Q: The binder covers a mostly helical surface, part nonpolar and part charged, on a hemerythrin domain-containing protein from an unclassified Mycobacterium.

The target, possibly one domain of that protein, is MPLLRDYIAEHERALDHGGEAVRALDRGELDVARERLAAMAAELRTHWRGEENGLFAVMRREELYAQHIEPLVAEHRELDALLDTVDVADPEDQHRVRVVVGDLFEHIAKEEDGLFPASLTTLDGEDWDAAIAGWQDAHPGRPMIDGRS

The starting 89-residue minibinder is GLKKLIKKLKKKVKELKKLVEEPEEETEEMEEILLEINELLKEIKAEAEEEDEEESEEVEEFKKKVLSEVLKILEDYWALRRKKRKKKQ

Predicted complex (target, then binder):
Amino acid sequence: MPLLRDYIAEHERALDHGGEAVRALDRGELDVARERLAAMAAELRTHWRGEENGLFAVMRREELYAQHIEPLVAEHRELDALLDTVDVADPEDQHRVRVVVGDLFEHIAKEEDGLFPASLTTLDGEDWDAAIAGWQDAHPGRPMIDGRS
Amino acid sequence: GLKKLIKKLKKKVKELKKLVEEPEEETEEMEEILLEINELLKEIKAEAEEEDEEESEEVEEFKKKVLSEVLKILEDYWALRRKKRKKKQ
């Protein structure tokens, strides 16, 4: 399904960066870990804007889905704040990075195994157009995977 | 008519529930069932609107119940997959 493939690809890239950061920490390569975490944070922030202004904005018009979307947005804010405060030179923050990557994986699974499939029962063509426009606003100039830009 | 469409919809929801209990090669089949549920709900709404306003309101409540049931099925699916992922770790 268009748009959902783009969100999933964004998830995969973010998790790849997170995994690379954790592996760099395991090797004691703090500069590499810092660089990978910065890449993960940059990907996630654009991705979350695309979700919150796109699919989430459309689906939350229904109260049933709003109740499930609000916790996901709260998790976006929590992860964002944590990524903003991490110092990879601090051993305690190195532990926090490992926890954050695990939390991100669980967060993504809630979206990909729950909310994204649920969207297929609810959105019609106009709803998808609105969600895509919200994604495009967050990713100016980036073509969609299926060429819908 | 409407009774036949509702029967088809209930059958599709049952198919979804059975499919998520066997989660290995089900992503594309699951997406097809979910899209069919969407189409059936639209057909049911259109059929009810042709008849009268009271029936249309009853169909809207029925639609909310169906979507809530589907969401619960998906939450059980997610929980089952989460449990399997943790065992592999």

How do they meet?

A: Binder helix 2 lies against target Pro117, Leu120 and Thr121, while helix 3 runs from target Leu64 and His68 to Glu106 and Asp113. All structures and outcomes here are computed predictions, not measurements. Each round mutates the template, the best binder so far.

Q: Round one is M30R+L74I. Binder Met30 in helix 2 and Leu74 in helix 3 both touch target Pro117, and Leu74 also meets Ala118. Does predicted binding match, exceed or fall short of the template's?

A: It falls short. Ile74 keeps both partners and adds target Gly114, but Arg30 only grazes Pro117, and binder Ile37, Tyr77 and Arg82 lose packing. A charge may suit the proline ring poorly, though either mutation could be responsible.

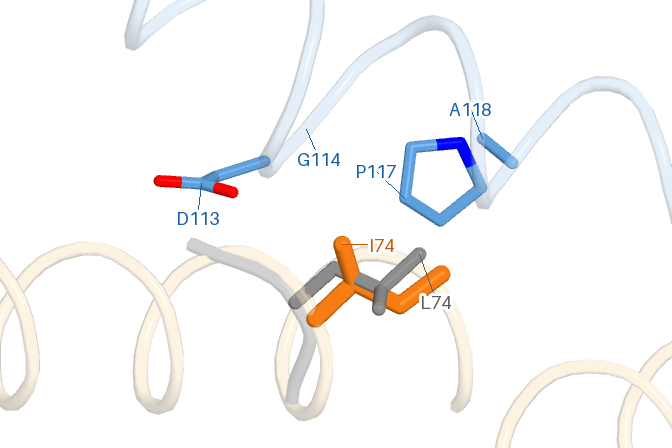
L74I near target Asp113, Gly114, Pro117 and Ala118, with the old side chain gray, the new one orange and target residues blue. Throughout, dashed lines are the polar contacts of just the one model drawn; the text counts only contacts that most of the models share.

Q: In helix 2, Met30 rests on target Pro117 and Ile37 on Thr121. What would you expect from M30L+I37F?

A: Probably much weaker binding. Both replacements keep their partners, while binder Tyr77 and Arg82 lose packing. The contacts hardly explain so large a drop.

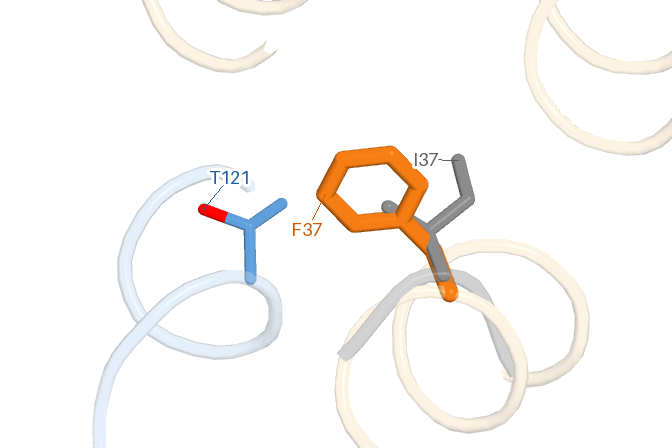
I37F beside target Thr121.

Q: In helix 3, Glu75 hydrogen-bonds to target His68, and Trp78 lies against Ala109, Lys110 and Asp113. Does E75Q+W78Y push predicted affinity up or down?

A: Up, making this the template. Gln75 keeps the histidine bond. Tyr78 preserves the packing and adds a hydrogen bond to target Glu106, a plausible benefit of its hydroxyl, although the mutations are not tested separately.

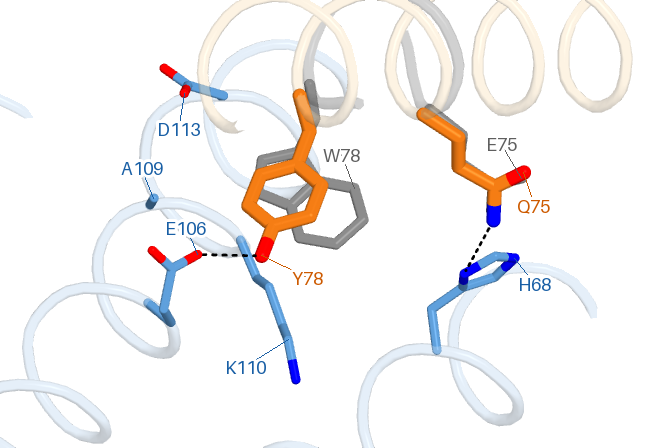
E75Q+W78Y with target His68, Glu106, Ala109, Lys110 and Asp113.

Q: Asn38 in helix 2 hydrogen-bonds to the target backbone at Leu120 and Leu123 and packs along Leu120 to Thr122. Does N38T improve predicted binding?

A: No, it makes it far worse. Thr38 has no lasting contact, and the binder sits differently. Threonine is probably too short to replace the amide's bonds.

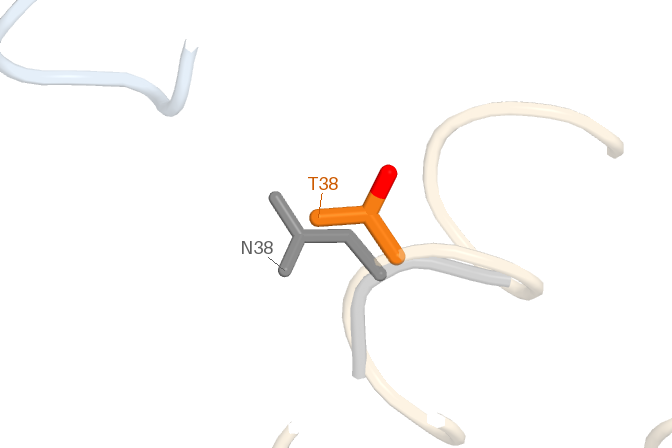
N38T with the old binder laid onto the new pose, and no target residue near enough to draw.

Q: Leu34, also in helix 2, nestles against target Pro117, Leu120 and Thr121. Would L34S be expected to bind less well than the template?

A: Yes, much less well. Ser34 just brushes Leu120, and the pose changes. A small polar group likely leaves this nonpolar patch unfilled.

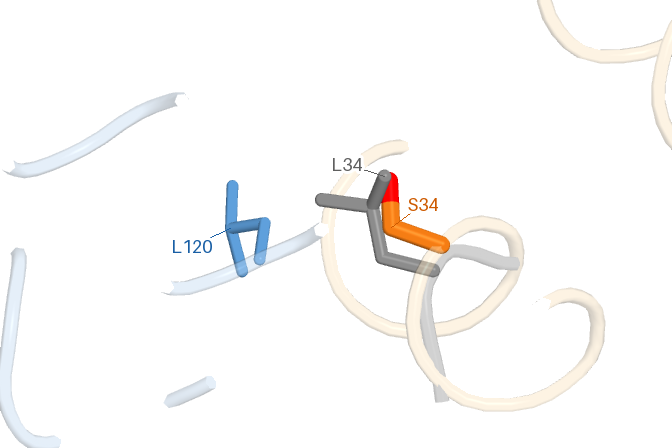
L34S near target Leu120, with the old binder laid onto the new pose.

Q: Glu31 in helix 2 leans on target Leu120, and Arg81 in helix 3 forms a salt bridge with Asp113. Does E31L+R81L retain, exceed or fall short of the template's predicted binding?

A: It falls far short. The binder cannot be placed reliably, so its contacts are unknown. Leucine cannot form the salt bridge, which may matter, but E31L could contribute too.

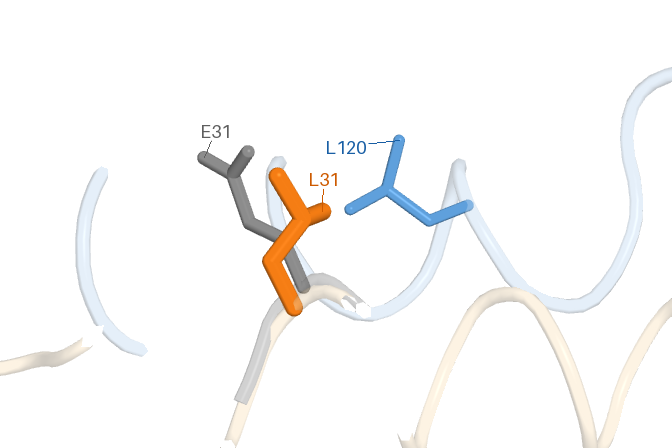
E31L near target Leu120, with the variant laid onto the template's pose.

Q: Asn38 holds the target backbone at Leu120 and Leu123, while Ser68 in binder helix 3 skims target Leu64. What should N38H+S68A do to binding?

A: Probably weaken it. Ala68 packs against Leu64. His38 keeps the Leu120 bond and gains one to target Asp124, but loses the Leu123 bond, and binder Met30, Ile37 and Tyr77 lose contacts. The ring may fit this backbone less neatly than the amide.

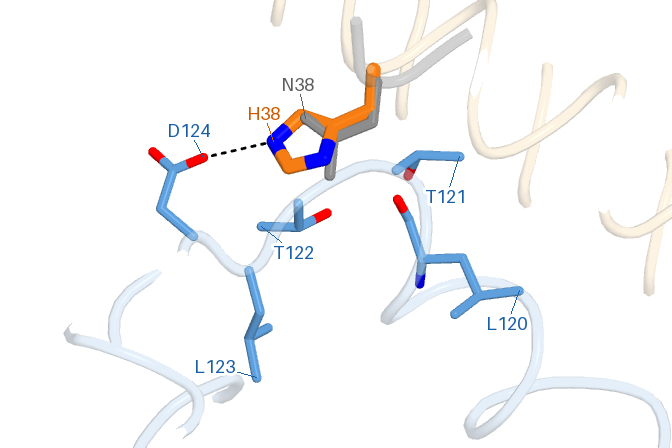
N38H beside target Leu120, Thr121, Thr122, Leu123 and Asp124.

Q: Binder Ser68 skims target Leu64, and Leu71, a turn along helix 3, touches Leu64 and Tyr65. Does S68A+L71M move predicted affinity up or down?

A: Up, and both mutations join the template. Ala68 still makes little contact, but Met71 extends to target His68, which binder Gln75 now packs against too. Methionine's flexible reach may help, though its share is not isolated.

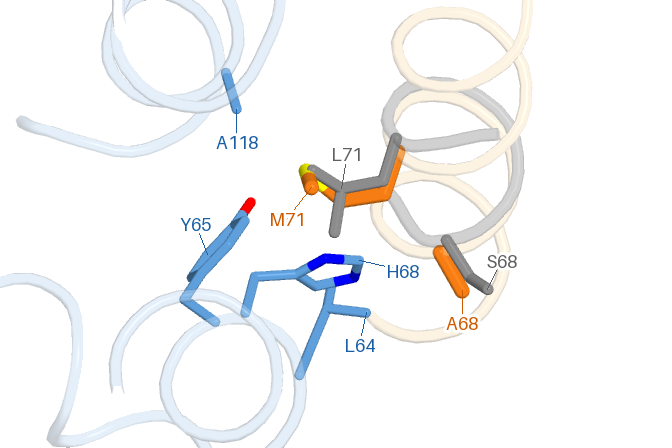
S68A+L71M with target Leu64, Tyr65, His68 and Ala118.

Q: Binder Ala68 now grazes target Leu64, and Met71 spans Leu64, Tyr65 and His68. Does A68S+M71I improve predicted binding?

A: No, it is far worse, with no trustworthy placement. Earlier templates accommodate Ser68, so suspicion falls on isoleucine, whose branch near the backbone may fit badly.

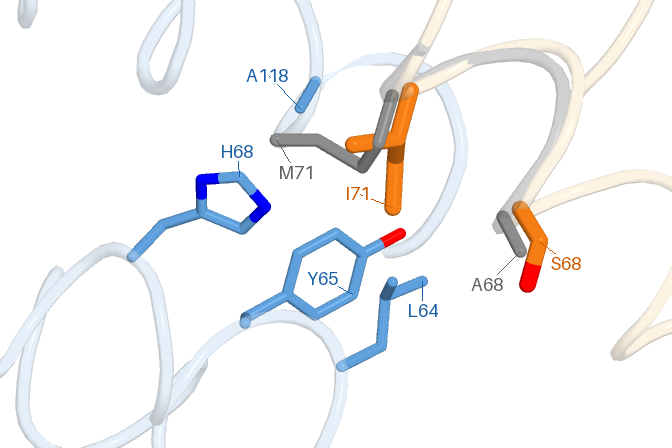
A68S+M71I near target Leu64, Tyr65, His68 and Ala118, with the variant laid onto the template's pose.

Q: With Ala68 grazing target Leu64 and Arg81 paired with Asp113, would A68G+R81Y be expected to bind less well?

A: Yes, far less well. Gly68 still grazes Leu64, and Tyr81 touches Asp113 without a salt bridge. Binder Met30, Leu67 and Met71 lose contacts with target Pro117, Thr121 and Leu64, respectively. Both the missing charge and glycine's tendency to loosen helices could contribute.

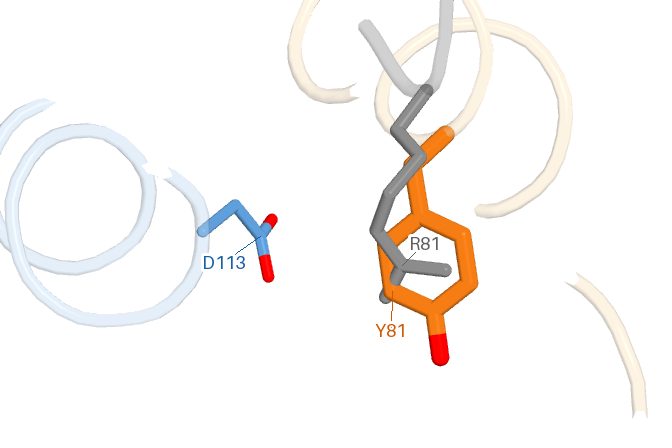
R81Y beside target Asp113.

Q: Glu31 rests on target Leu120, and Met71 on Leu64, Tyr65 and His68. Does E31D+M71K match, exceed or fall short of the template in predicted binding?

A: It falls far short, and no dependable pose emerges. Lysine may bring charge into a largely nonpolar site, or aspartate may be too short to cover Leu120.

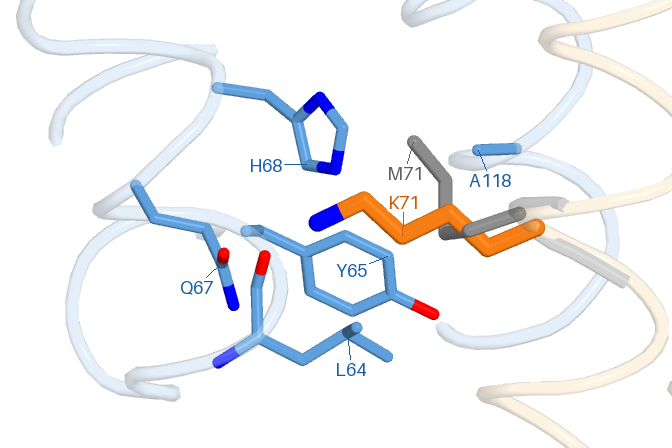
M71K near target Leu64, Tyr65, Gln67, His68 and Ala118, with the variant laid onto the template's pose.

Q: What would you expect from R81Q alone, replacing the arginine paired with target Asp113?

A: Probably much weaker binding. Gln81 has no stable partner. Binder Met71 moves from target Leu64 toward Gly114 and Leu115, Tyr78 picks up Pro117, and Met30 and Leu67 lose their contacts. The salt bridge appears to keep the helices aligned on the target.

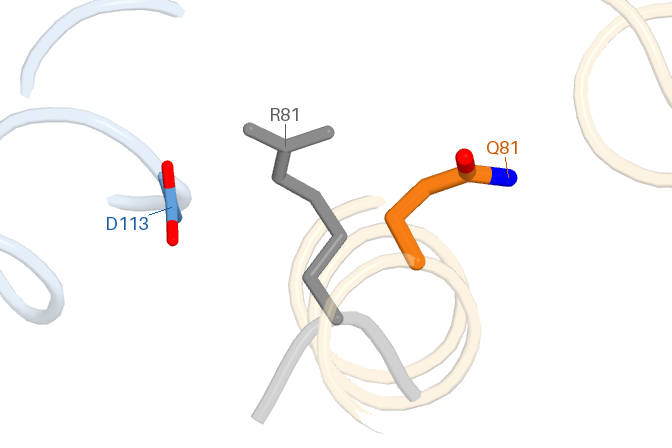
R81Q near target Asp113.

Q: Met71 covers target Leu64, Tyr65 and His68, while Tyr78 bonds to Glu106 and touches Ala109, Lys110 and Asp113. Does M71W+Y78E send predicted affinity up or down?

A: Neither direction, it seems, so the template stays. Trp71 keeps those partners, adds target Gly114, Leu115 and Ala118, and hydrogen-bonds to His68. Glu78 retains only Lys110 and Asp113. A gain at one position may offset a loss at the other.

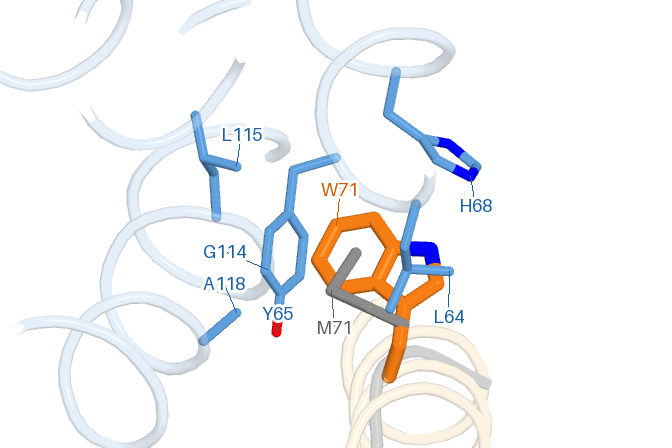
M71W among target Leu64, Tyr65, His68, Gly114, Leu115 and Ala118.

Q: Thr27 in helix 2 has no persistent target contact. Does T27R improve predicted binding?

A: Yes, and it enters the template. Arg27 hydrogen-bonds to the backbone of target Glu112 and forms a salt bridge with Asp113. Its long, positive side chain apparently reaches an acidic patch that threonine cannot.

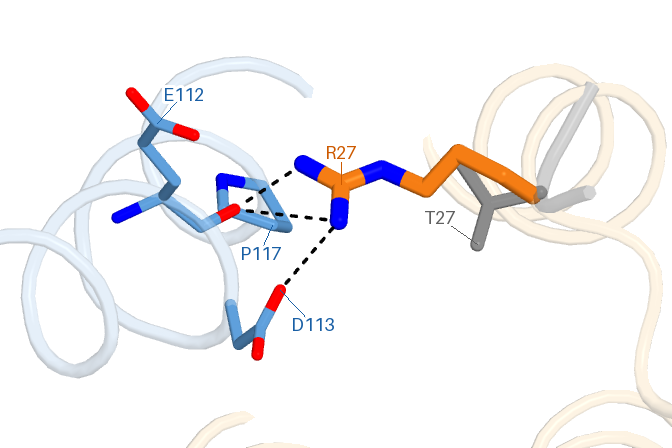
T27R with target Glu112, Asp113 and Pro117.

Q: In helix 3, Tyr77 packs against target Asp113, and Arg81 pairs with its charge. Would Y77P+R81K be expected to bind less well?

A: Yes, less well. Neither new residue holds a contact, and the pose shifts. Binder Gln75 loses packing on target His68, and Tyr78 loses Glu106 and Ala109. Proline may distort the helix, so this says little about lysine alone.

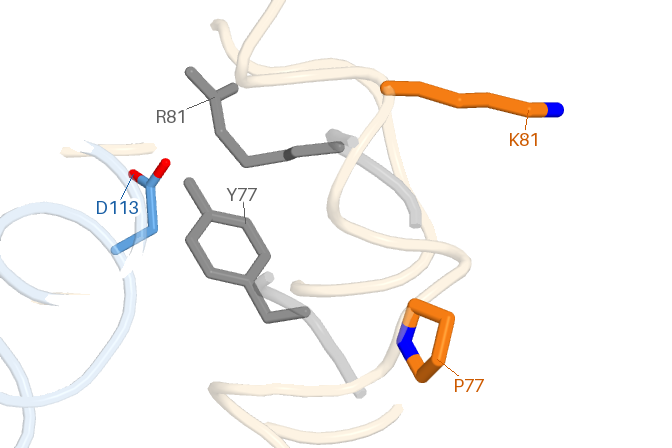
Y77P+R81K near target Asp113.

Q: Leu74 sits on target Pro117 and Ala118. Does L74F retain, exceed or fall short of the template's predicted binding?

A: It falls far short. Phe74 keeps Pro117 but trades Ala118 for Asp113 and Gly114. Binder Ala68 gains packing on target Leu64, yet Arg27 loses its backbone bond, and Met30 and Leu67 lose contact. The ring is probably too bulky here.

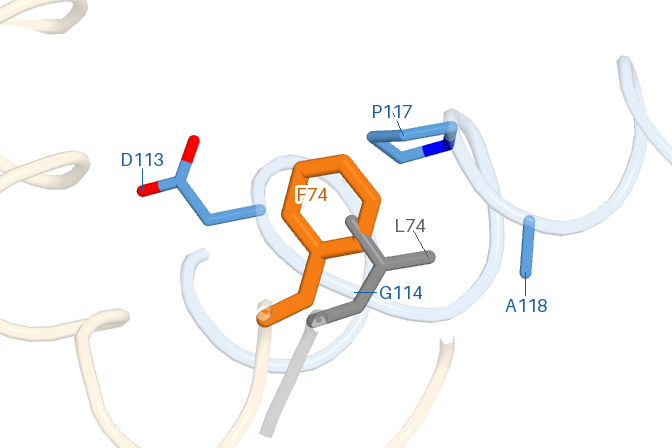
L74F with target Asp113, Gly114, Pro117 and Ala118.

Q: Which design is best overall?

A: The one carrying T27R+S68A+L71M+E75Q+W78Y, predicted to bind far better than the starting binder, with a confidently modelled interface.

Its sequence is GLKKLIKKLKKKVKELKKLVEEPEEEREEMEEILLEINELLKEIKAEAEEEDEEESEEVEEFKKKVLAEVMKILQDYYALRRKKRKKKQ

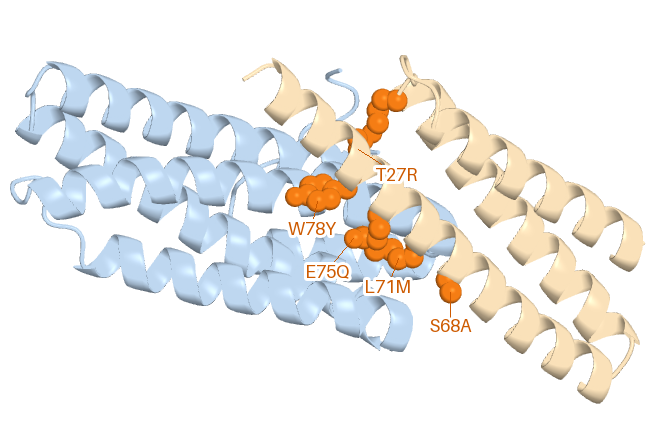
The final complex, with the target pale blue, the binder pale orange and side chains that differ from the start as orange spheres.

Q: What does this target want from a binder?

A: The predictions favor leucines at binder positions 34 and 74 around target Pro117, and Asn38 bonded to the backbone at Leu120 and Leu123. They favor arginines at 27 and 81 facing target Asp113, with binder Arg82 and Arg85 also pairing with that acidic patch.

Paired mutations give less certain support to binder Met71 against target Leu64, Tyr65 and His68, and to Tyr78 reaching Glu106, alongside Ala68 and Gln75. Tryptophan may also fit at 71.

The predictions disfavor serine at binder position 34, threonine at 38, phenylalanine at 74 and losing Arg81. More tentatively, they argue against isoleucine or lysine at 71, proline at 77, and replacing Met30 or Glu31.